Designing a nanobody against a PqqD family protein

The target is a PqqD family protein, or possibly one domain of it, from an unclassified member of the Bacteroidota.

Target sequence: MDKKYVRKKELLSSRMDNEIVMMHPESGKYFALNPVASRIWDLLETPHNLNELIEKLLKEFDVSEETCCKEVSAFLKEMSEKKLVVISEQG

The starting binder is a 118-residue nanobody: QVQLVEYGGGSVQAGGYLRLSCVASGSIGFINDMGWYRQAPGKERELVASINPLGRPNYADSVKGRFTISRDNAKNTVYLQMNSLKPEDTAVYYCAAAVGVTGDDYYWGQGTQVTVSS

Predicted structure:
Amino acid sequence: MDKKYVRKKELLSSRMDNEIVMMHPESGKYFALNPVASRIWDLLETPHNLNELIEKLLKEFDVSEETCCKEVSAFLKEMSEKKLVVISEQG
Amino acid sequence: QVQLVEYGGGSVQAGGYLRLSCVASGSIGFINDMGWYRQAPGKERELVASINPLGRPNYADSVKGRFTISRDNAKNTVYLQMNSLKPEDTAVYYCAAAVGVTGDDYYWGQGTQVTVSS
Repeated sequence: MDKKYVRKKELLSSRMDNEIVMMHPESGKYFALNPVASRIWDLLETPHNLNELIEKLLKEFDVSEETCCKEVSAFLKEMSEKKLVVISEQG
Repeated sequence: QVQLVEYGGGSVQAGGYLRLSCVASGSIGFINDMGWYRQAPGKERELVASINPLGRPNYADSVKGRFTISRDNAKNTVYLQMNSLKPEDTAVYYCAAAVGVTGDDYYWGQGTQVTVSS
């Protein structure tokens, strides 16, 4: 639980209402983040660990802790694999 | 674990219209392209229309000017407005979504029947 995640800077994105559309630099593909995923992306402007993300999301969205943990973990896995989120050594 | 559910299919007379919708649900997080395909009896499944997350559409030549695809990213929903329907548009229409940052996972709905009678 000491591992912290932070988003990479300088990515092409566009925001409309509660969601973000982003371009993945290596593939040139566009993808949309739903409102929960968009909020996680916003939070990762600064380093956060998994528990910090879950705690903040549970206060803001009507979602079970189990579902929230699952969604946050899936978000972090995908974004790390695609090099859009990185592990912060210092937090 | 994405599920797609189509709505709006049915029977109409030639020259009529229908509006299809498809809602994506499950542990998705990221939606890439969404689209509609169709399959008539004895034929291969073919692309009807697709739309990327920025709203840029792509249409099969056979439906250009008659069908309009749109999407609502907040609701993970894609729509197909079908105008000036012809008997040759008769088919099962399938919603499809590419999921993930690069769209590597592709999901299909169960299909909805569209029947256009002369």

The site spans target strands bearing V21, H24 and K29 to L33, loop residues N34 and L84, and helical stretches from V36 to I40 and E71 to K82. Numbering runs sequentially along each chain, not by an antibody scheme. All structures and binding effects described here are computed, and none is measured. Each trial alters the template, the best design so far, which is initially the starting nanobody.

With P to H at position 53 in CDR2 and G to E at position 100 in CDR3, the binder is predicted to underperform the template by far. The template's P53 rests against target V21, Y30 and F31, while G100 grazes target F31 and E78. The variant has no reliable pose. A glutamate might be repelled by E78, but the two changes cannot be separated.

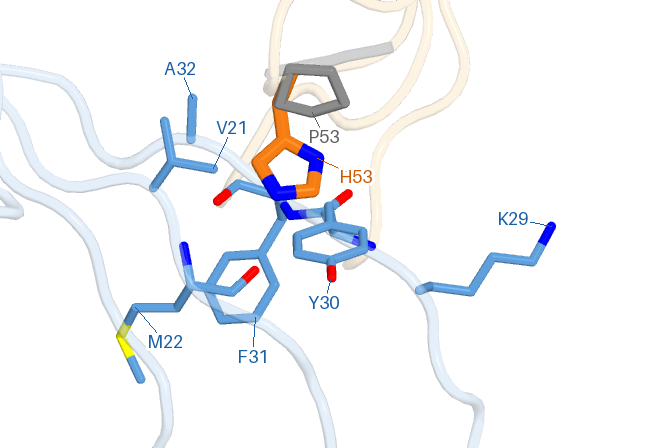
P to H at position 53, overlaid on the template's pose near target V21, Y30 and F31, with the old side chain gray, the new one orange and target residues blue. Each close-up shows one of several predicted models, with close polar atoms joined by dashes; a bond that most other predictions lack is treated as absent in the text.

For D to R at position 104 in CDR3, the prediction is a large reduction in binding. D104 only brushes target K82, and the variant cannot be placed with confidence. Reversing a charge near that lysine may turn attraction into repulsion.

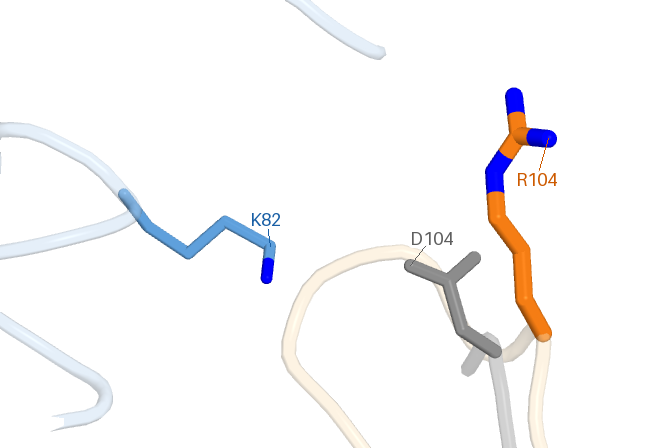
D to R at position 104, overlaid on the template's pose beside target K82.

The variant with P to D at position 53 is expected to bind far more weakly than the template. No dependable pose emerges. The nonpolar proline ring suits target V21, Y30 and F31, whereas an aspartate would probably shed water there without finding a compensating partner.

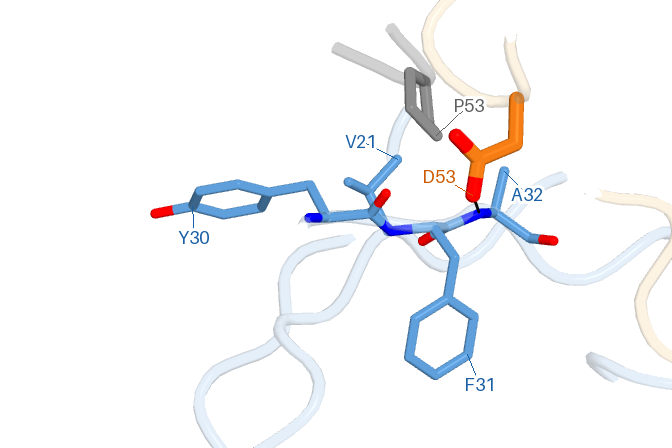
P to D at position 53, with target V21, Y30, F31 and A32.

With G to W at position 29 in CDR1 and G to H at position 100, modelled recognition is poorer than in the template. Both glycines make little contact. W29 spreads over target V36, A37, I40, E71 and F75 and forms a backbone hydrogen bond with target N34, while H100 hydrogen-bonds to target E78. Binder T102 and D104 gain polar bonds to target K82, and P53 loses target V21. The mostly added contacts do not explain the decline.

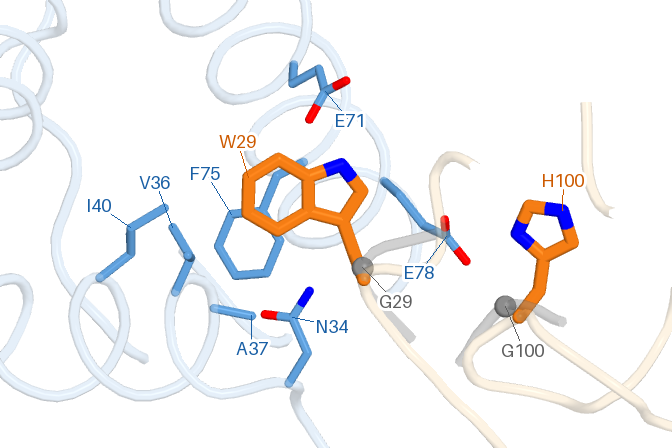
G to W at position 29 and G to H at position 100, with target V36, A37, F75 and E78.

As a result of F to I at position 30 in CDR1 and L to I at position 54 in CDR2, predicted affinity increases. I30 touches the same target residues as the phenylalanine: F31, L33, F75, E78 and M79. I54 keeps target Y30 but gives up V21, and binder T102 leaves target H24. A branched side chain may fit better at 30, though the contacts show no clear cause and neither change can take the credit alone. Both enter the template.

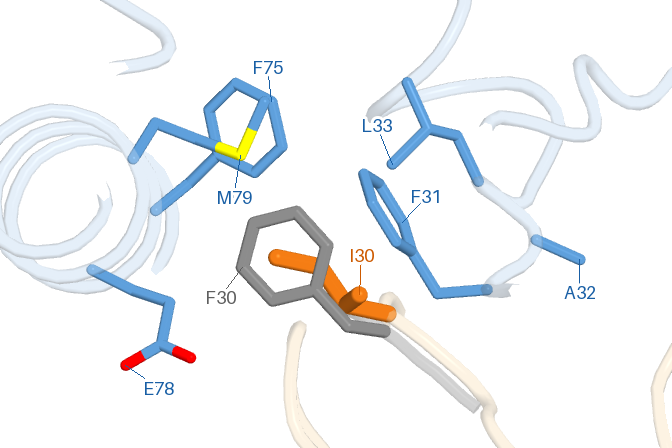
F to I at position 30, with target F31, L33, F75 and M79.

The variant with G to F at position 29 is predicted to bind more tightly than the template. The backbone hydrogen bond to target N34, which the glycine makes in this template, persists, and the ring adds packing against target N34, V36, A37, E71 and F75. Binder D33 also gains a salt bridge with target K29, although binder I30 loses target L33. Covering a largely nonpolar helical patch probably accounts for the gain. F29 is carried forward.

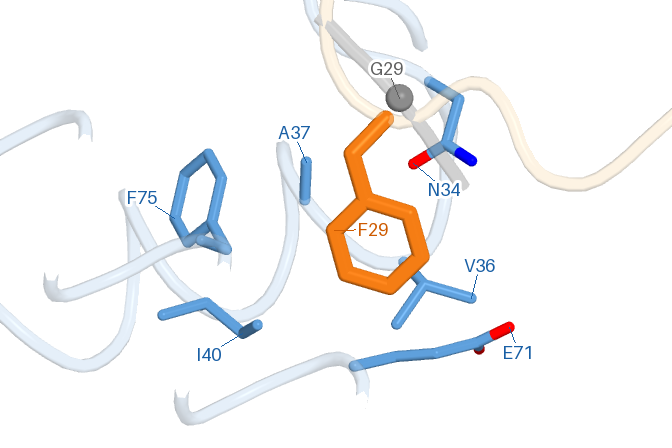
G to F at position 29, with target N34, V36, A37, E71 and F75.

With F to Y at position 29, the binder appears roughly to match the template in predicted binding. Tyrosine preserves the phenylalanine's contacts and also reaches target V72. Its hydroxyl finds no hydrogen-bond partner on the target, which suggests that the shared ring does the work. The template keeps F29.

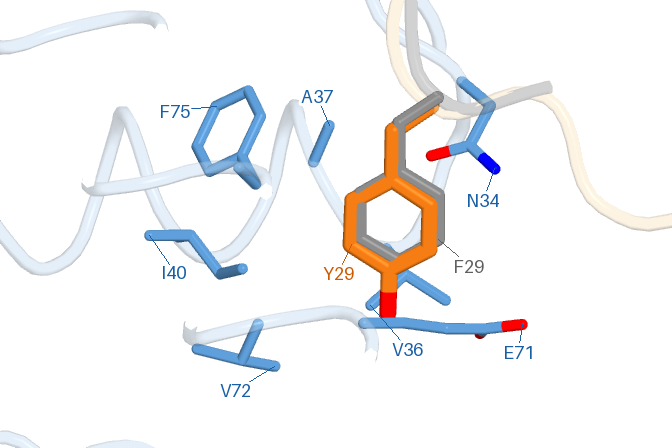
F to Y at position 29, with target V36, A37, V72 and F75.

For P to G at position 53, the computed effect is reduced binding. Proline lies against target Y30 and F31, whereas glycine merely skims target V21 and Y30, and binder I31 stops packing against target A32. Removing the ring probably costs both nonpolar contact and loop rigidity.

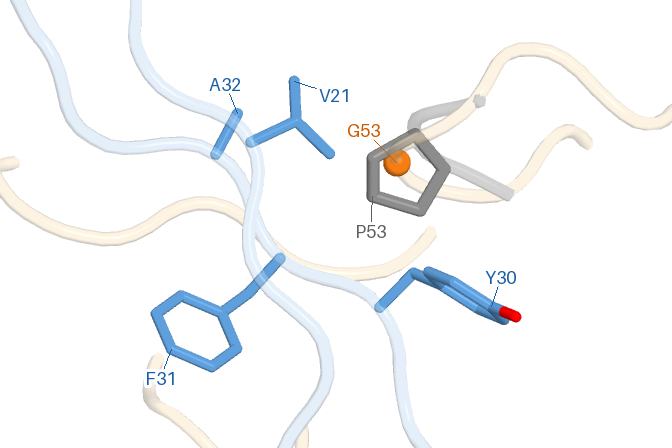
P to G at position 53, with target V21, Y30, F31 and A32.

The variant with F to H at position 29 and D to G at position 33, both in CDR1, is predicted to bind more weakly than the template. H29 makes extra hydrogen bonds to target N34 but abandons V36, A37, E71 and F75, and G33 loses the salt bridge with target K29. The loop's contacts shift, with binder I28 taking over target V36 and A37. The new polar bonds seem insufficient to replace the aromatic packing and the charge pair together.

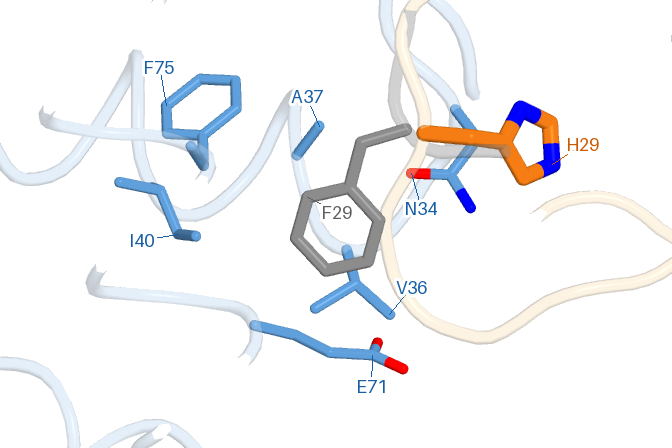
F to H at position 29, with target N34, V36, A37 and F75.

With I to V at position 54, modelled recognition is about equal to that of the template. Both side chains rest on target Y30, so the extra carbon of isoleucine seems to add little. I54 stays.

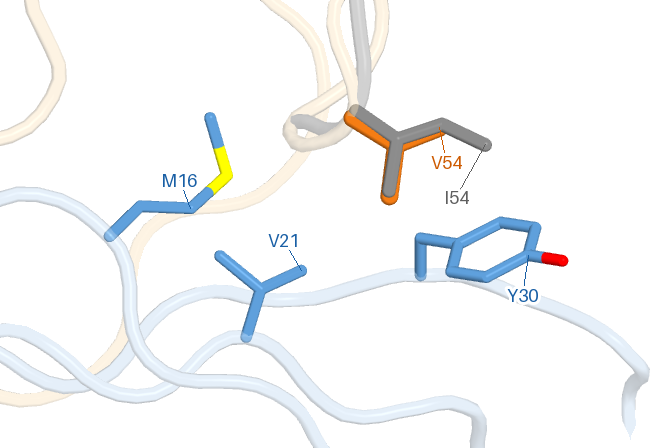
I to V at position 54, with target M16, V21 and Y30.

As a result of D to Q at position 33 and V to M at position 101 in CDR3, predicted affinity falls sharply. In the template, D33 pairs with target K29, while V101 nestles among target H24, F31, E78, K82 and L84 and hydrogen-bonds to E78 through its backbone. The variant's pose is uncertain. Glutamine lacks the charge and methionine may be too long, so either could be responsible.

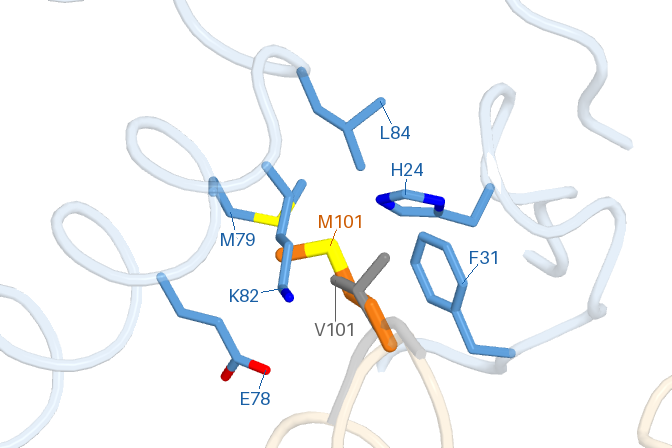
V to M at position 101, with target H24, F31, E78, K82 and L84.

The variant with I to L at position 31 and N to R at position 32, both in CDR1, is predicted to bind far less tightly than the template. I31 packs against target A32 and shares a backbone hydrogen bond with it, while N32 lightly touches target K29, Y30 and F31. No trustworthy pose is found. Leucine may disturb the backbone pairing, or arginine may be repelled by target K29.

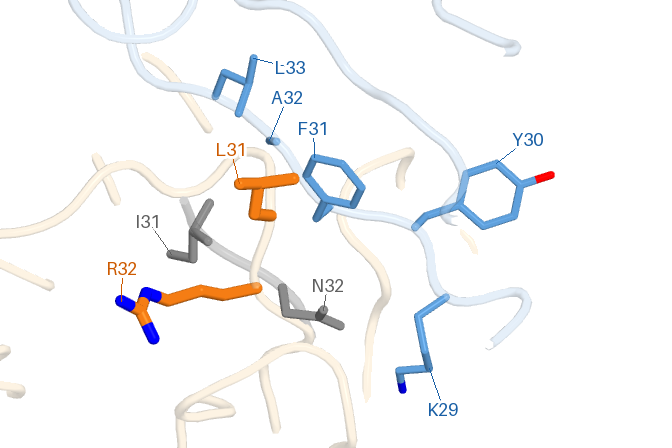
I to L at position 31 and N to R at position 32, overlaid on the template's pose beside target K29 to L33.

With S to Y at position 27 in CDR1 and V to R at position 101, the binder is expected to fall far short of the template. Y27 trades the serine's hydrogen bond to target E71 for packing on target V36, V63, C68 and E71, and binder I28 replaces F29 against target V36 and A37. R101 keeps only target K82 of the valine's partners, bringing two positive charges together. That repulsion and the vacated pocket are plausible causes, although the rearranged CDR1 may contribute.

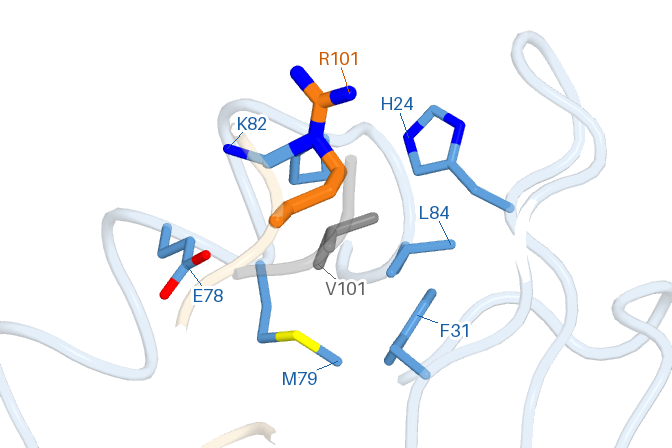
V to R at position 101, with target H24, F31, E78, K82 and L84.

For I to V at position 30 and P to F at position 53, the prediction is a large loss of binding. V30 keeps target F31 and F75 but no longer reaches E78. F53 adds target V21 and A32 to the proline's partners, while binder F29 loses its packing on target N34. These modest differences hardly explain so large an effect, though losing proline's constraint on the loop may matter.

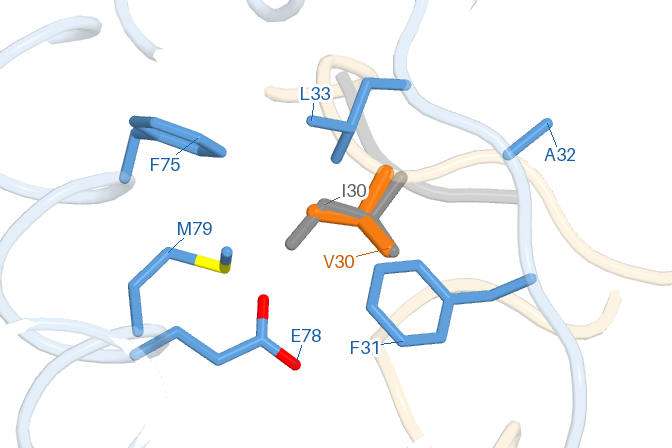
I to V at position 30, with target F31, F75 and E78.

The variant with I to G at position 28 in CDR1 and G to S at position 100 is expected to show weaker binding than the template. G28 retains the backbone hydrogen bond to target N34, and S100, like glycine, scarcely meets target F31 and E78. Binder F29 gains target I40, while binder I31 loses packing on target A32. With contacts so similar, the cause may lie in loop flexibility or shape.

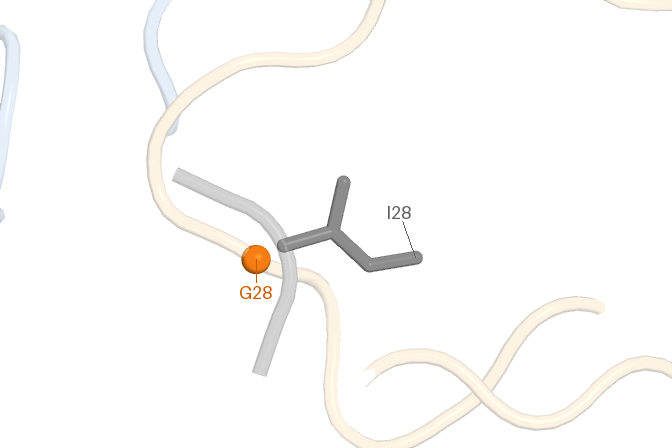
I to G at position 28, with no target residue near enough to be drawn.

With N to L at position 32 and V to I at position 101, modelled recognition is poorer than in the template. L32 packs against target K29 and F31, which the asparagine only grazes, and I101 adds target M79 to the valine's contacts. However, binder S27 loses its hydrogen bond to target E71, and F29 cedes target V36 to binder I28. The added bulk may push CDR1 out of its preferred position.

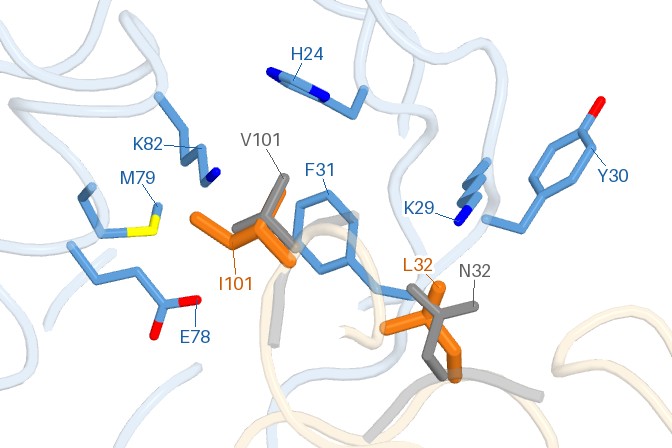
V to I at position 101 and N to L at position 32, with target K29, F31, E78 and M79.

As a result of G to Y at position 100, predicted affinity decreases. Tyrosine packs against target E78, where glycine makes only glancing contact, but binder I31 loses its packing on target A32. Every variant with a side chain at 100 fares worse, and this one isolates the position, suggesting that the loop needs glycine's small size or backbone freedom.

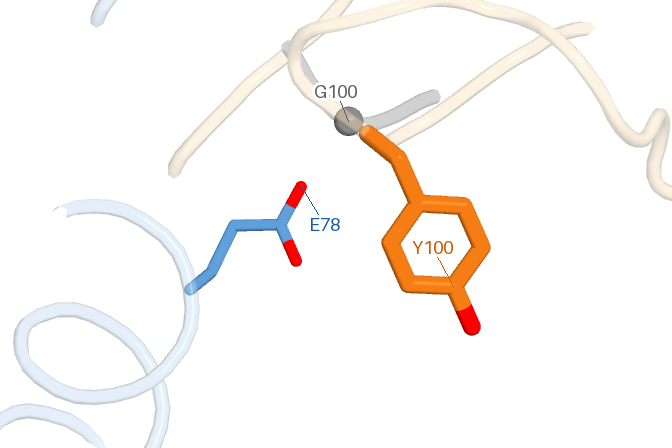
G to Y at position 100, beside target E78.

The best design overall carries G to F at position 29, F to I at position 30 and L to I at position 54. It has a confidently modelled interface and is predicted to bind far better than the starting nanobody.

Final sequence: QVQLVEYGGGSVQAGGYLRLSCVASGSIFIINDMGWYRQAPGKERELVASINPIGRPNYADSVKGRFTISRDNAKNTVYLQMNSLKPEDTAVYYCAAAVGVTGDDYYWGQGTQVTVSS

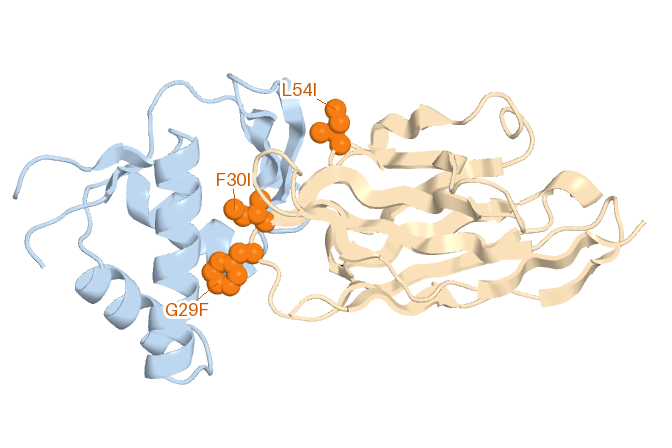
The final complex, with the target pale blue, the binder pale orange and the side chains that differ from the start as orange spheres.

The predictions favor an interface carried mainly by CDR1. Binder position 29 is best served by phenylalanine or tyrosine over target V36, A37 and F75, with isoleucine at 30 against target F31 and F75. Backbone hydrogen bonds tie binder 28 and 29 to target N34 and binder 31 to target A32, while binder S27 and D33 provide polar partners for target E71 and K29. In CDR2, the predictions favor proline at 53 and isoleucine or valine at 54, both against target Y30. In CDR3, they favor glycine at 100 and a compact valine at 101 between target F31 and K82, although alternatives at 101 appear only alongside other changes.

They argue against replacing binder P53 or G100, placing positive charge near target K82, and adding bulk that shifts binder F29 off its helical patch. For this target, additional contacts alone do not mean better predicted binding.